Client: The target is a GOLD domain-containing protein from Rhabditina, possibly just one domain of it: EIADRLSAKRDPIHSSKYWTPDDLAPAVSNLTRVNIPAGRKMNISFVLKSTSPAHFVINRYGNRTYGMSILYSSSQDPSIDTSEMVDWSPFFEYPSMPTVDRMRERAPGPGVYRVVFHNETAWIRSLDVCYRVVFEDDNG

My starting antibody Fv is: VH: EVQLVESGGGLVQPGGSLRLSCAASGFTISKYRMHWVRQAPGKGLEWVASIIVSLGLTYYADSVKGRFTISADTSKNTAYLQMNSLRAEDTAVYYCARETDGPYGDGFDYWGQGTLVTVSS VL: DIQMTQSPSSLSASVGDRVTITCRASQSIGNWLAWYQQKPGKAPKLLIYSASTLQSGVPSRFSGSRSGTDFTLTISSLQPEDFATYYCQQSYNGNSLTFGQGTKVEIK

The two are predicted to dock like this:
Amino acid sequence: EIADRLSAKRDPIHSSKYWTPDDLAPAVSNLTRVNIPAGRKMNISFVLKSTSPAHFVINRYGNRTYGMSILYSSSQDPSIDTSEMVDWSPFFEYPSMPTVDRMRERAPGPGVYRVVFHNETAWIRSLDVCYRVVFEDDNG
Amino acid sequence: EVQLVESGGGLVQPGGSLRLSCAASGFTISKYRMHWVRQAPGKGLEWVASIIVSLGLTYYADSVKGRFTISADTSKNTAYLQMNSLRAEDTAVYYCARETDGPYGDGFDYWGQGTLVTVSS
Amino acid sequence: DIQMTQSPSSLSASVGDRVTITCRASQSIGNWLAWYQQKPGKAPKLLIYSASTLQSGVPSRFSGSRSGTDFTLTISSLQPEDFATYYCQQSYNGNSLTFGQGTKVEIK
Repeated sequence: EIADRLSAKRDPIHSSKYWTPDDLAPAVSNLTRVNIPAGRKMNISFVLKSTSPAHFVINRYGNRTYGMSILYSSSQDPSIDTSEMVDWSPFFEYPSMPTVDRMRERAPGPGVYRVVFHNETAWIRSLDVCYRVVFEDDNG
Repeated sequence: EVQLVESGGGLVQPGGSLRLSCAASGFTISKYRMHWVRQAPGKGLEWVASIIVSLGLTYYADSVKGRFTISADTSKNTAYLQMNSLRAEDTAVYYCARETDGPYGDGFDYWGQGTLVTVSS
Repeated sequence: DIQMTQSPSSLSASVGDRVTITCRASQSIGNWLAWYQQKPGKAPKLLIYSASTLQSGVPSRFSGSRSGTDFTLTISSLQPEDFATYYCQQSYNGNSLTFGQGTKVEIK
């Protein structure tokens, strides 16, 4: 599981600028920011309409350890009840990386992908997470 | 149809105990955060306790912490509020409520009709 | 604890009036605010969640808005069935939820 976040399945080979430390990772500005209050979770839904083989890709950054899970349904309705979805990428607590962390997995097919960011066990601190989801067509 | 039905209210003496039940139908409580909210006669709403059923995480208002215990039995699709060391100020109608599972997870979209608890000697 | 100060505590209005009720949070809560309507002897009914999102089945004359820590429920044209008590509720802190004290809307 840790190996997946460090895998060679990535965009072009990293340059030295990706290893140069900054106060906060500057590439984070290209991501959507959400704040998850203490004792809360937030979910965001994405729809894949294409039947062509694809990969689900999420670029993400948390200001500290963050929980994430991903649910899937073959339904095209982004308002589908969470109870009707299956646990595709189960809950895991991810470390805060010094740079944007990329996760890439083969998409099970067209449908709704629901990313859930978790902060339920926190008593006081809110959680800042930044993310961007894309579907990469296997045909390039 | 989503429905919540509270039961177990009644008259009890100070220091006594009572257990409230909230039977849910039309949805699976293990997918939701469930709450108890009370309303003393002629007064406003007061949040009492919450449970994230799937995680077993519980939260309590300071006024009931240490005396009340919220729980759930997923096999019966029912939430409970065990109330111990009851006091006169606990007299209220107790409502069970379901929290929405929207992007922000706010708002209680379904409520029961309430069950009255009277604490009096 | 996040305190919700609701105003006014009561108001009198006529059918057709525009009614405005406000809540102020003691700290920033983003959009983690809901509005409820409660009629005597009945359970509360959700009107607005996420500060401004109208719950399904709620008439469009109801609206919610936020400015900083100030939240407003507006009824654009009061109807006979709208005479009730209204509550705001913050849910920002998932381990400590609080309601405003309520606003009773009465027939003038």

Numbering runs sequentially along each chain. How does it sit?

Consultant: All structures here are computed, and every binding effect is a prediction from those models, not a measurement. The Fv gathers around the target loop from P37 to R40, with heavy E99 and light W32 both meeting target R40. Heavy CDR-H1 and CDR-H3 reach target D81 to S83, while CDR-H2 and light CDR-L3 cover target E120 to W123. The best design so far serves as the template for each round.

Client: Light W32, in CDR-L1, rests against target P37 and R40. What does W32R do?

Consultant: Predicted affinity decreases sharply, and the model cannot place the antibody reliably. The swap probably removes a broad surface for proline and arginine to lie on, while bringing positive charge beside target R40.

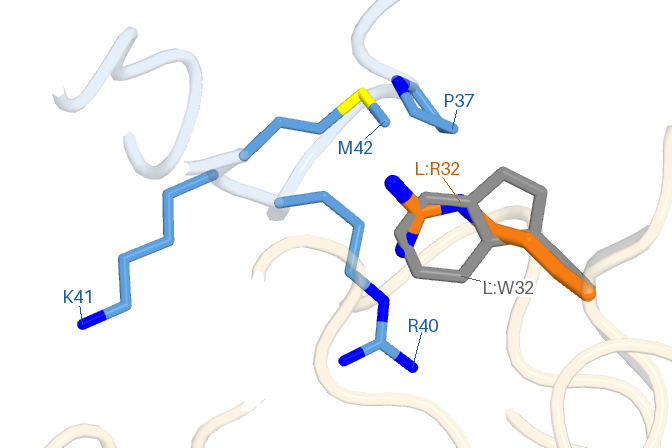
Light W32R overlaid on the template's pose near target P37 and R40, with the old side chain gray, the new one orange and target residues blue. Throughout, dashed lines are the polar contacts of just the one model drawn; a bond that most other predictions lack is treated as absent in the text.

Client: Light S91, in CDR-L3, hydrogen-bonds to target R40 through its backbone. How about S91T?

Consultant: It is predicted to be harmless but brings no gain, so the template stays. Threonine keeps the bond, which needs no particular side chain, although heavy G105 loses its own backbone bond to target R40.

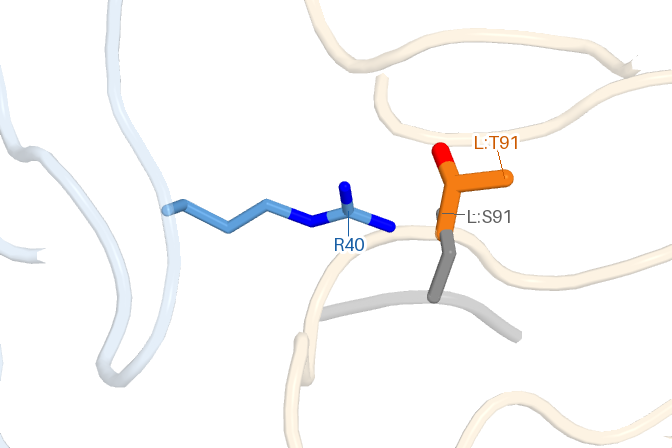
Light S91T beside target R40.

Client: Heavy R33 bonds to the backbone of target G39, close to the like-charged R40, and light Y92 leans on target P37. What about heavy R33E with light Y92R?

Consultant: The pair is expected to hurt, and no dependable pose emerges. Reversing the charge looks attractive, but glutamate cannot donate the hydrogen bond, and arginine may cover proline less well than a ring does. Either could be responsible.

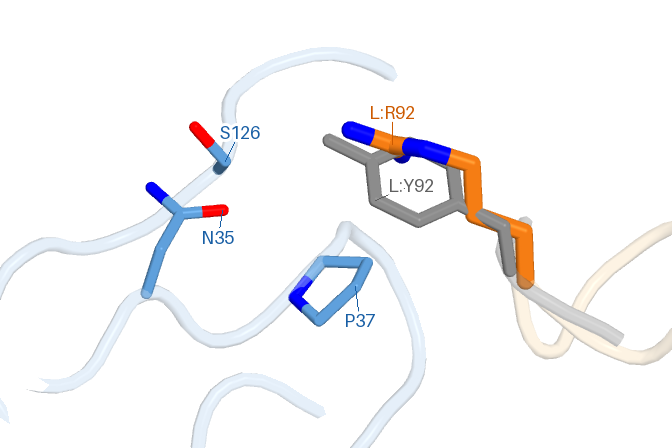
Light Y92R with target N35, P37 and S126.

Client: Back at light S91, with its backbone bond to target R40, what does S91K do?

Consultant: Predicted affinity is lower, and the placement becomes uncertain. Since threonine is tolerated, lysine's length or its positive charge near target R40 is the likely trouble.

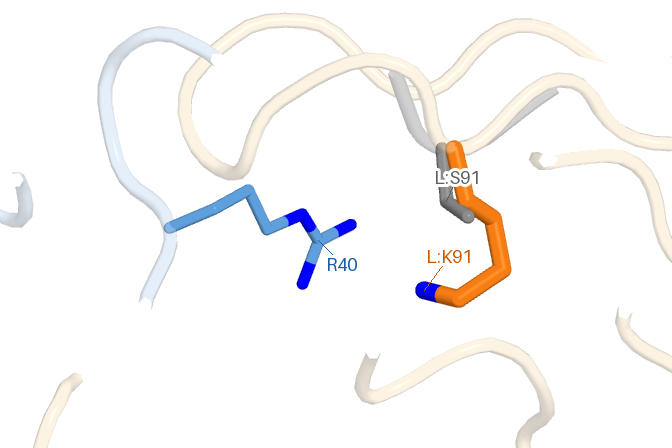
Light S91K overlaid on the template's pose beside target R40.

Client: Heavy E99 forms a salt bridge with target R40, heavy D101 bonds to target T82, and light G94 pairs backbones with target A38. Suppose we combine heavy E99Q, heavy D101E and light G94L?

Consultant: That is predicted to be very harmful, leaving no trustworthy pose. Glutamine gives up the bridging charge, glutamate pushes an acid farther out, and leucine restricts a flexible backbone. Their effects can't be separated.

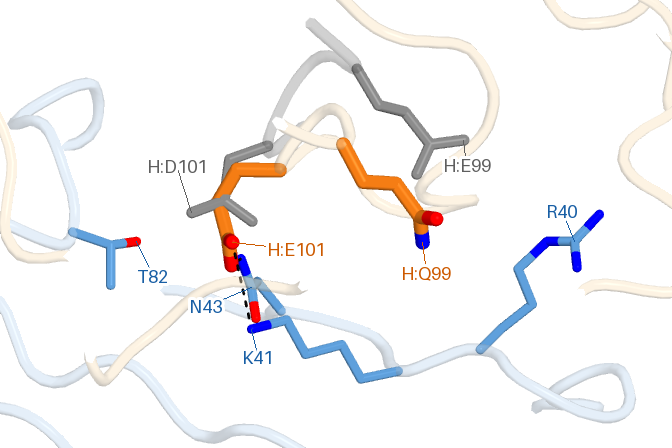
Heavy D101E and E99Q with target R40, K41, N43 and T82.

Client: Heavy Y32 hydrogen-bonds to target D81. Light N95 lies against target W123 and bonds to its backbone. What happens with heavy Y32E and light N95P?

Consultant: Predicted affinity increases, and this becomes the template. Both hydrogen bonds go, and heavy E32 sits near the like-charged target D81, but light P95 nestles against target A38 and W123. Heavy R33 also settles onto target R40, while heavy K31 lets go of target S83. Proline's nonpolar ring and loop stiffening could explain the gain, though neither swap appears alone.

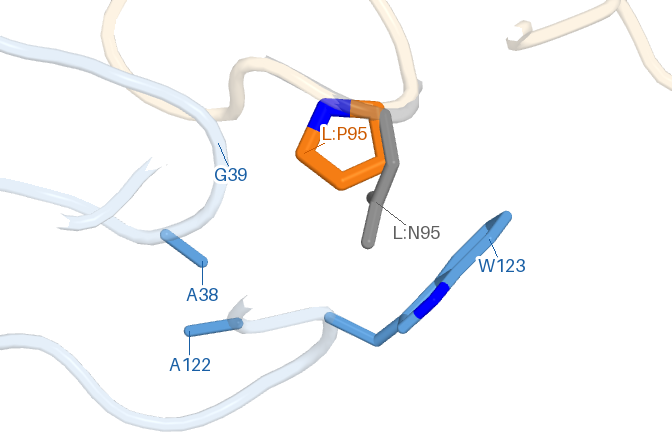
Light N95P among target A38, G39, A122 and W123.

Client: Light W32 still lies on target P37 and R40. How does W32E fare?

Consultant: It is expected to hurt badly, with no reliable pose, even though an acid could complement target R40. Both charges fare poorly here, which suggests that the aromatic surface is what matters.

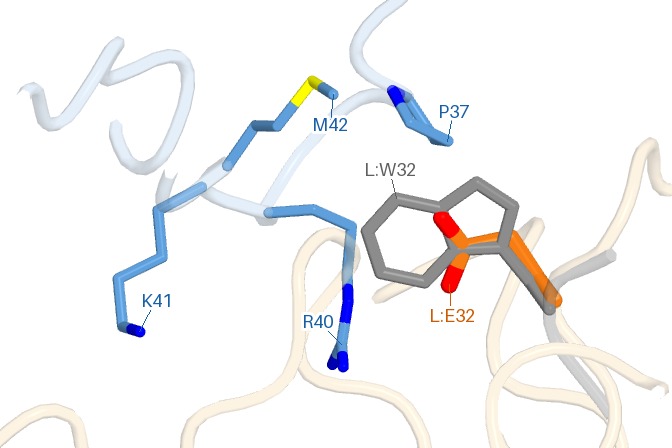
Light W32E with target P37, R40, K41 and M42.

Client: Heavy D101 now bonds to target N43 and T82 and forms a salt bridge with target R114, though it is near target D81. Heavy G102 just grazes target N43. What about heavy D101N with G102Y?

Consultant: Predicted affinity is much lower, and the complex is no longer modelled with confidence. Asparagine cannot make the salt bridge, and tyrosine may crowd a spot that held only glycine.

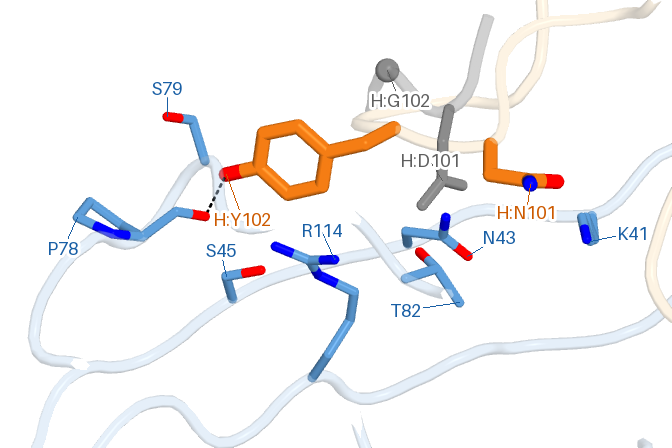
Heavy D101N and G102Y near target N43, T82 and R114.

Client: Heavy R33 bonds to the backbone of target G39 and now rests on R40. And R33K?

Consultant: The swap is predicted to be harmful. Lysine keeps the bond and the nearby like charge but no longer lies against target R40, and a new contact between heavy D101 and target T82 doesn't compensate. Arginine's flat tip can stack on another arginine, which may be what is missing.

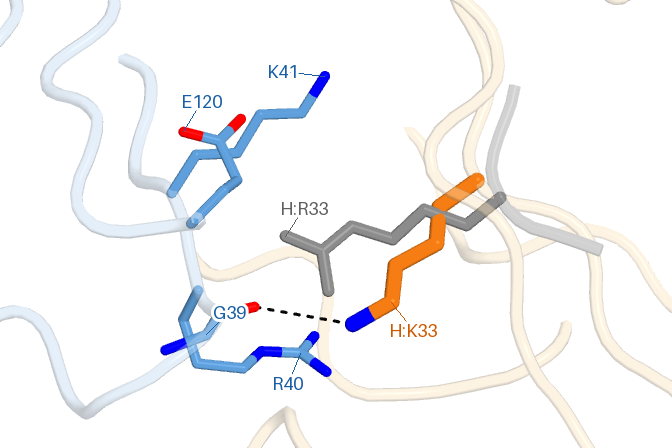
Heavy R33K with target G39, R40, K41 and E120.

Client: Around target R40, heavy E99 makes its salt bridge, heavy G105 makes a backbone bond, and light S91 is now only in faint contact. What of heavy E99W, heavy G105E and light S91Y?

Consultant: Predicted affinity decreases steeply, with no convincing placement. Losing the bridge and adding bulk around that arginine are both plausible causes, and the new acid evidently doesn't rescue the combination.

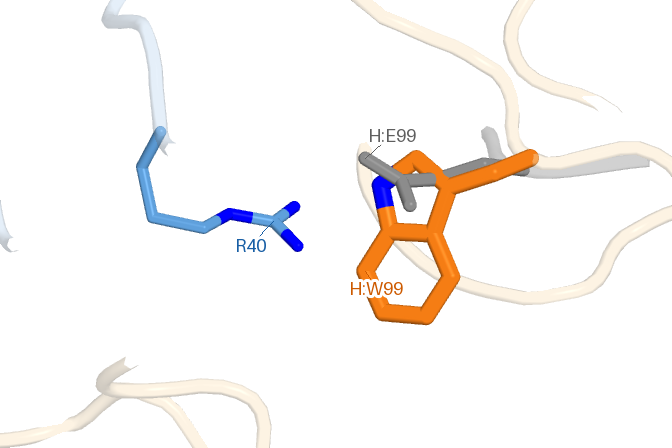
Heavy E99W overlaid on the template's pose beside target R40.

Client: Heavy K31 brushes target M85, and heavy D101 engages target N43, T82 and R114. How do heavy K31Y and D101V do?

Consultant: Together they are expected to hurt greatly, and the pose is unresolved. Valine offers neither charge nor side-chain hydrogen bonds to that polar patch, making it the likelier cause, though tyrosine may contribute.

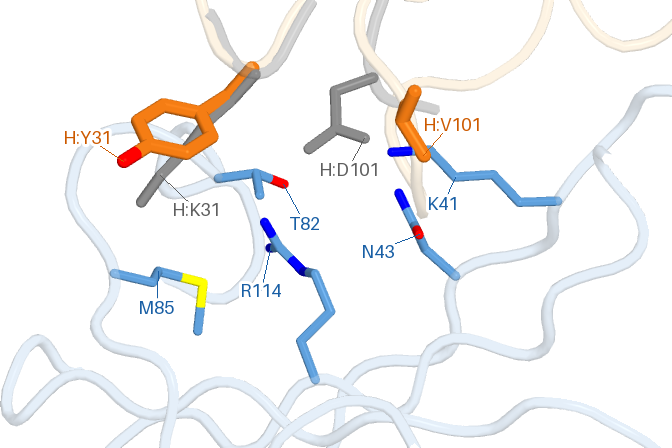
Heavy D101V and K31Y overlaid on the template's pose near target N43, T82, M85 and R114.

Client: Light S91 skims target R40, light Y92 leans on target P37, and light G94 pairs backbones with target A38. What about light S91G, Y92T and G94F?

Consultant: Predicted affinity is far lower, and the model settles on no clear pose. Removing the tyrosine ring and replacing glycine with a bulky residue may each spoil CDR-L3's fit along the target loop.

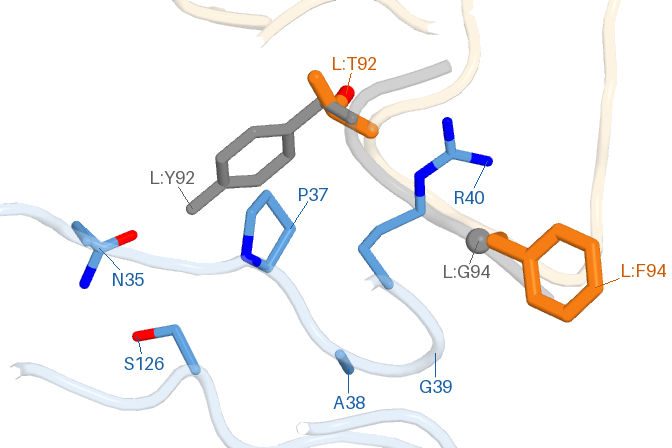
Light G94F and Y92T near target P37, A38, G39 and R40.

Client: Heavy V53 has no consistent target contact, heavy T58 hardly reaches target W123, and heavy G105 bonds through its backbone to target R40. What do heavy V53P, T58W and G105P do?

Consultant: Predicted affinity increases greatly, so all three enter the template. Heavy P105 keeps the backbone bond and presses against target K41 and N43, while heavy P53 and W58 engage no more than their predecessors. Heavy R98 gains a salt bridge to target D81, and heavy D101 adds backbone bonding to target T82, although heavy R33 slips off target R40 and heavy Y104 off target M42. Proline may brace CDR-H3 in a favorable shape, but the other swaps could act indirectly.

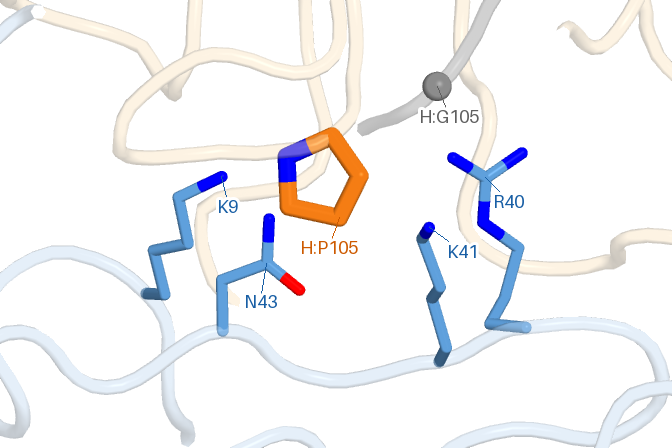
Heavy G105P with target K9, R40, K41 and N43.

Client: Heavy Y59, in CDR-H2, bonds to the backbone of target E120 and lies against target W123. How about Y59W?

Consultant: It is predicted to be helpful and joins the template. Tryptophan keeps the contact with target W123 but drops the hydrogen bond. Elsewhere, light S91 loses a backbone bond to target R40, and heavy D109 no longer sits close to the like-charged target D81. A broader ring or less repulsion may explain the gain, but the contacts don't settle it.

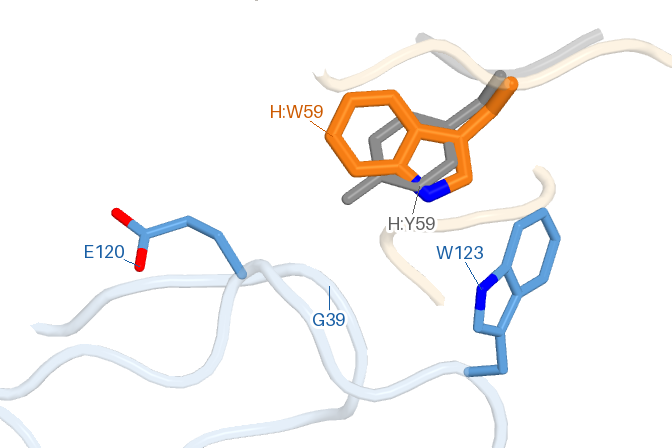
Heavy Y59W with target G39, E120 and W123.

Client: Heavy W59 touches target W123, heavy P103 rests on target S79, and light G94 still pairs with target A38. What about heavy W59Y, heavy P103E and light G94Q?

Consultant: The set is predicted to be very harmful and yields no credible pose. The reversion undoes the previous gain, but tyrosine there is compatible with a clear pose, so the other swaps probably contribute, perhaps by reshaping their loops.

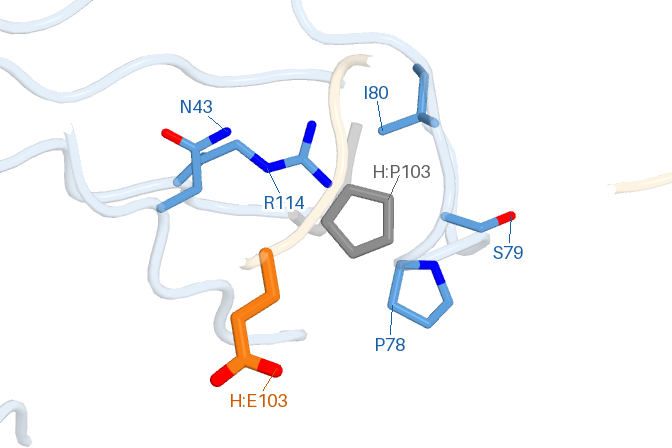
Heavy P103E overlaid on the template's pose near target P78, S79 and I80.

Client: Heavy I52 barely reaches target E120. Heavy D101 now forms a salt bridge with target K41 and bonds to target N43 and T82. What do heavy I52F and D101N do?

Consultant: Predicted affinity decreases markedly. Heavy F52 does lie against target E120, and light S91 regains its bond to target R40. Heavy N101 keeps its backbone bonds and packing at target T82, but the salt bridge and side-chain hydrogen bonds vanish, as does heavy G102's bond to target R114. The missing charge is the likely cause, though phenylalanine isn't cleared.

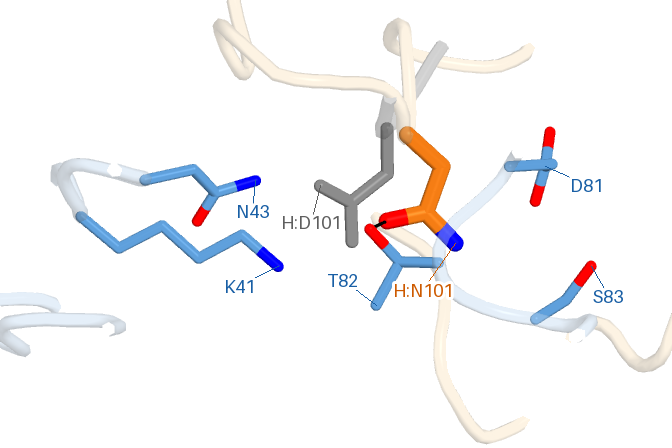
Heavy D101N with target K41, N43, D81, T82 and S83.

Client: Which design comes out best?

Consultant: The one carrying heavy Y32E, V53P, T58W, Y59W and G105P with light N95P. Its interface is confidently modelled, and its predicted affinity is far higher than the starting design's.

Its sequence is: VH: EVQLVESGGGLVQPGGSLRLSCAASGFTISKERMHWVRQAPGKGLEWVASIIPSLGLWWYADSVKGRFTISADTSKNTAYLQMNSLRAEDTAVYYCARETDGPYPDGFDYWGQGTLVTVSS VL: DIQMTQSPSSLSASVGDRVTITCRASQSIGNWLAWYQQKPGKAPKLLIYSASTLQSGVPSRFSGSRSGTDFTLTISSLQPEDFATYYCQQSYNGPSLTFGQGTKVEIK

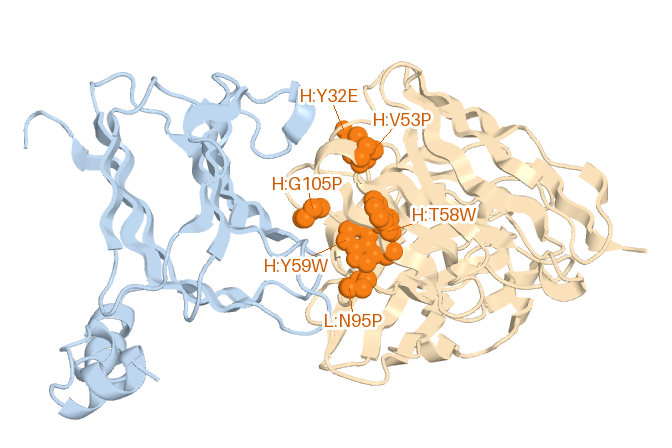
The whole final complex, with the target pale blue, the binder pale orange and side chains that differ from the start as orange spheres.

Client: So what does this target want?

Consultant: Around target P37 and R40, the predictions favor tryptophan at light 32, arginine at heavy 33 and a small residue at light 91. They also favor keeping the acids at heavy 99 and 101, facing target R40 and the K41, N43 and T82 patch, along with light Y92 and G94, though those positions change only alongside others.

Target W123 suits nonpolar rings, with tryptophan at heavy 59 and, less certainly, proline at light 95. The best design also sets heavy P105 against target K41 and N43, heavy R98 against target D81, and heavy L55 and L57 against target E120.

The predictions argue against a charged residue at light 32, lysine at light 91, and combinations that remove those acids or enlarge light G94. Complementary charge alone appears to be a poor substitute for a close-fitting ring.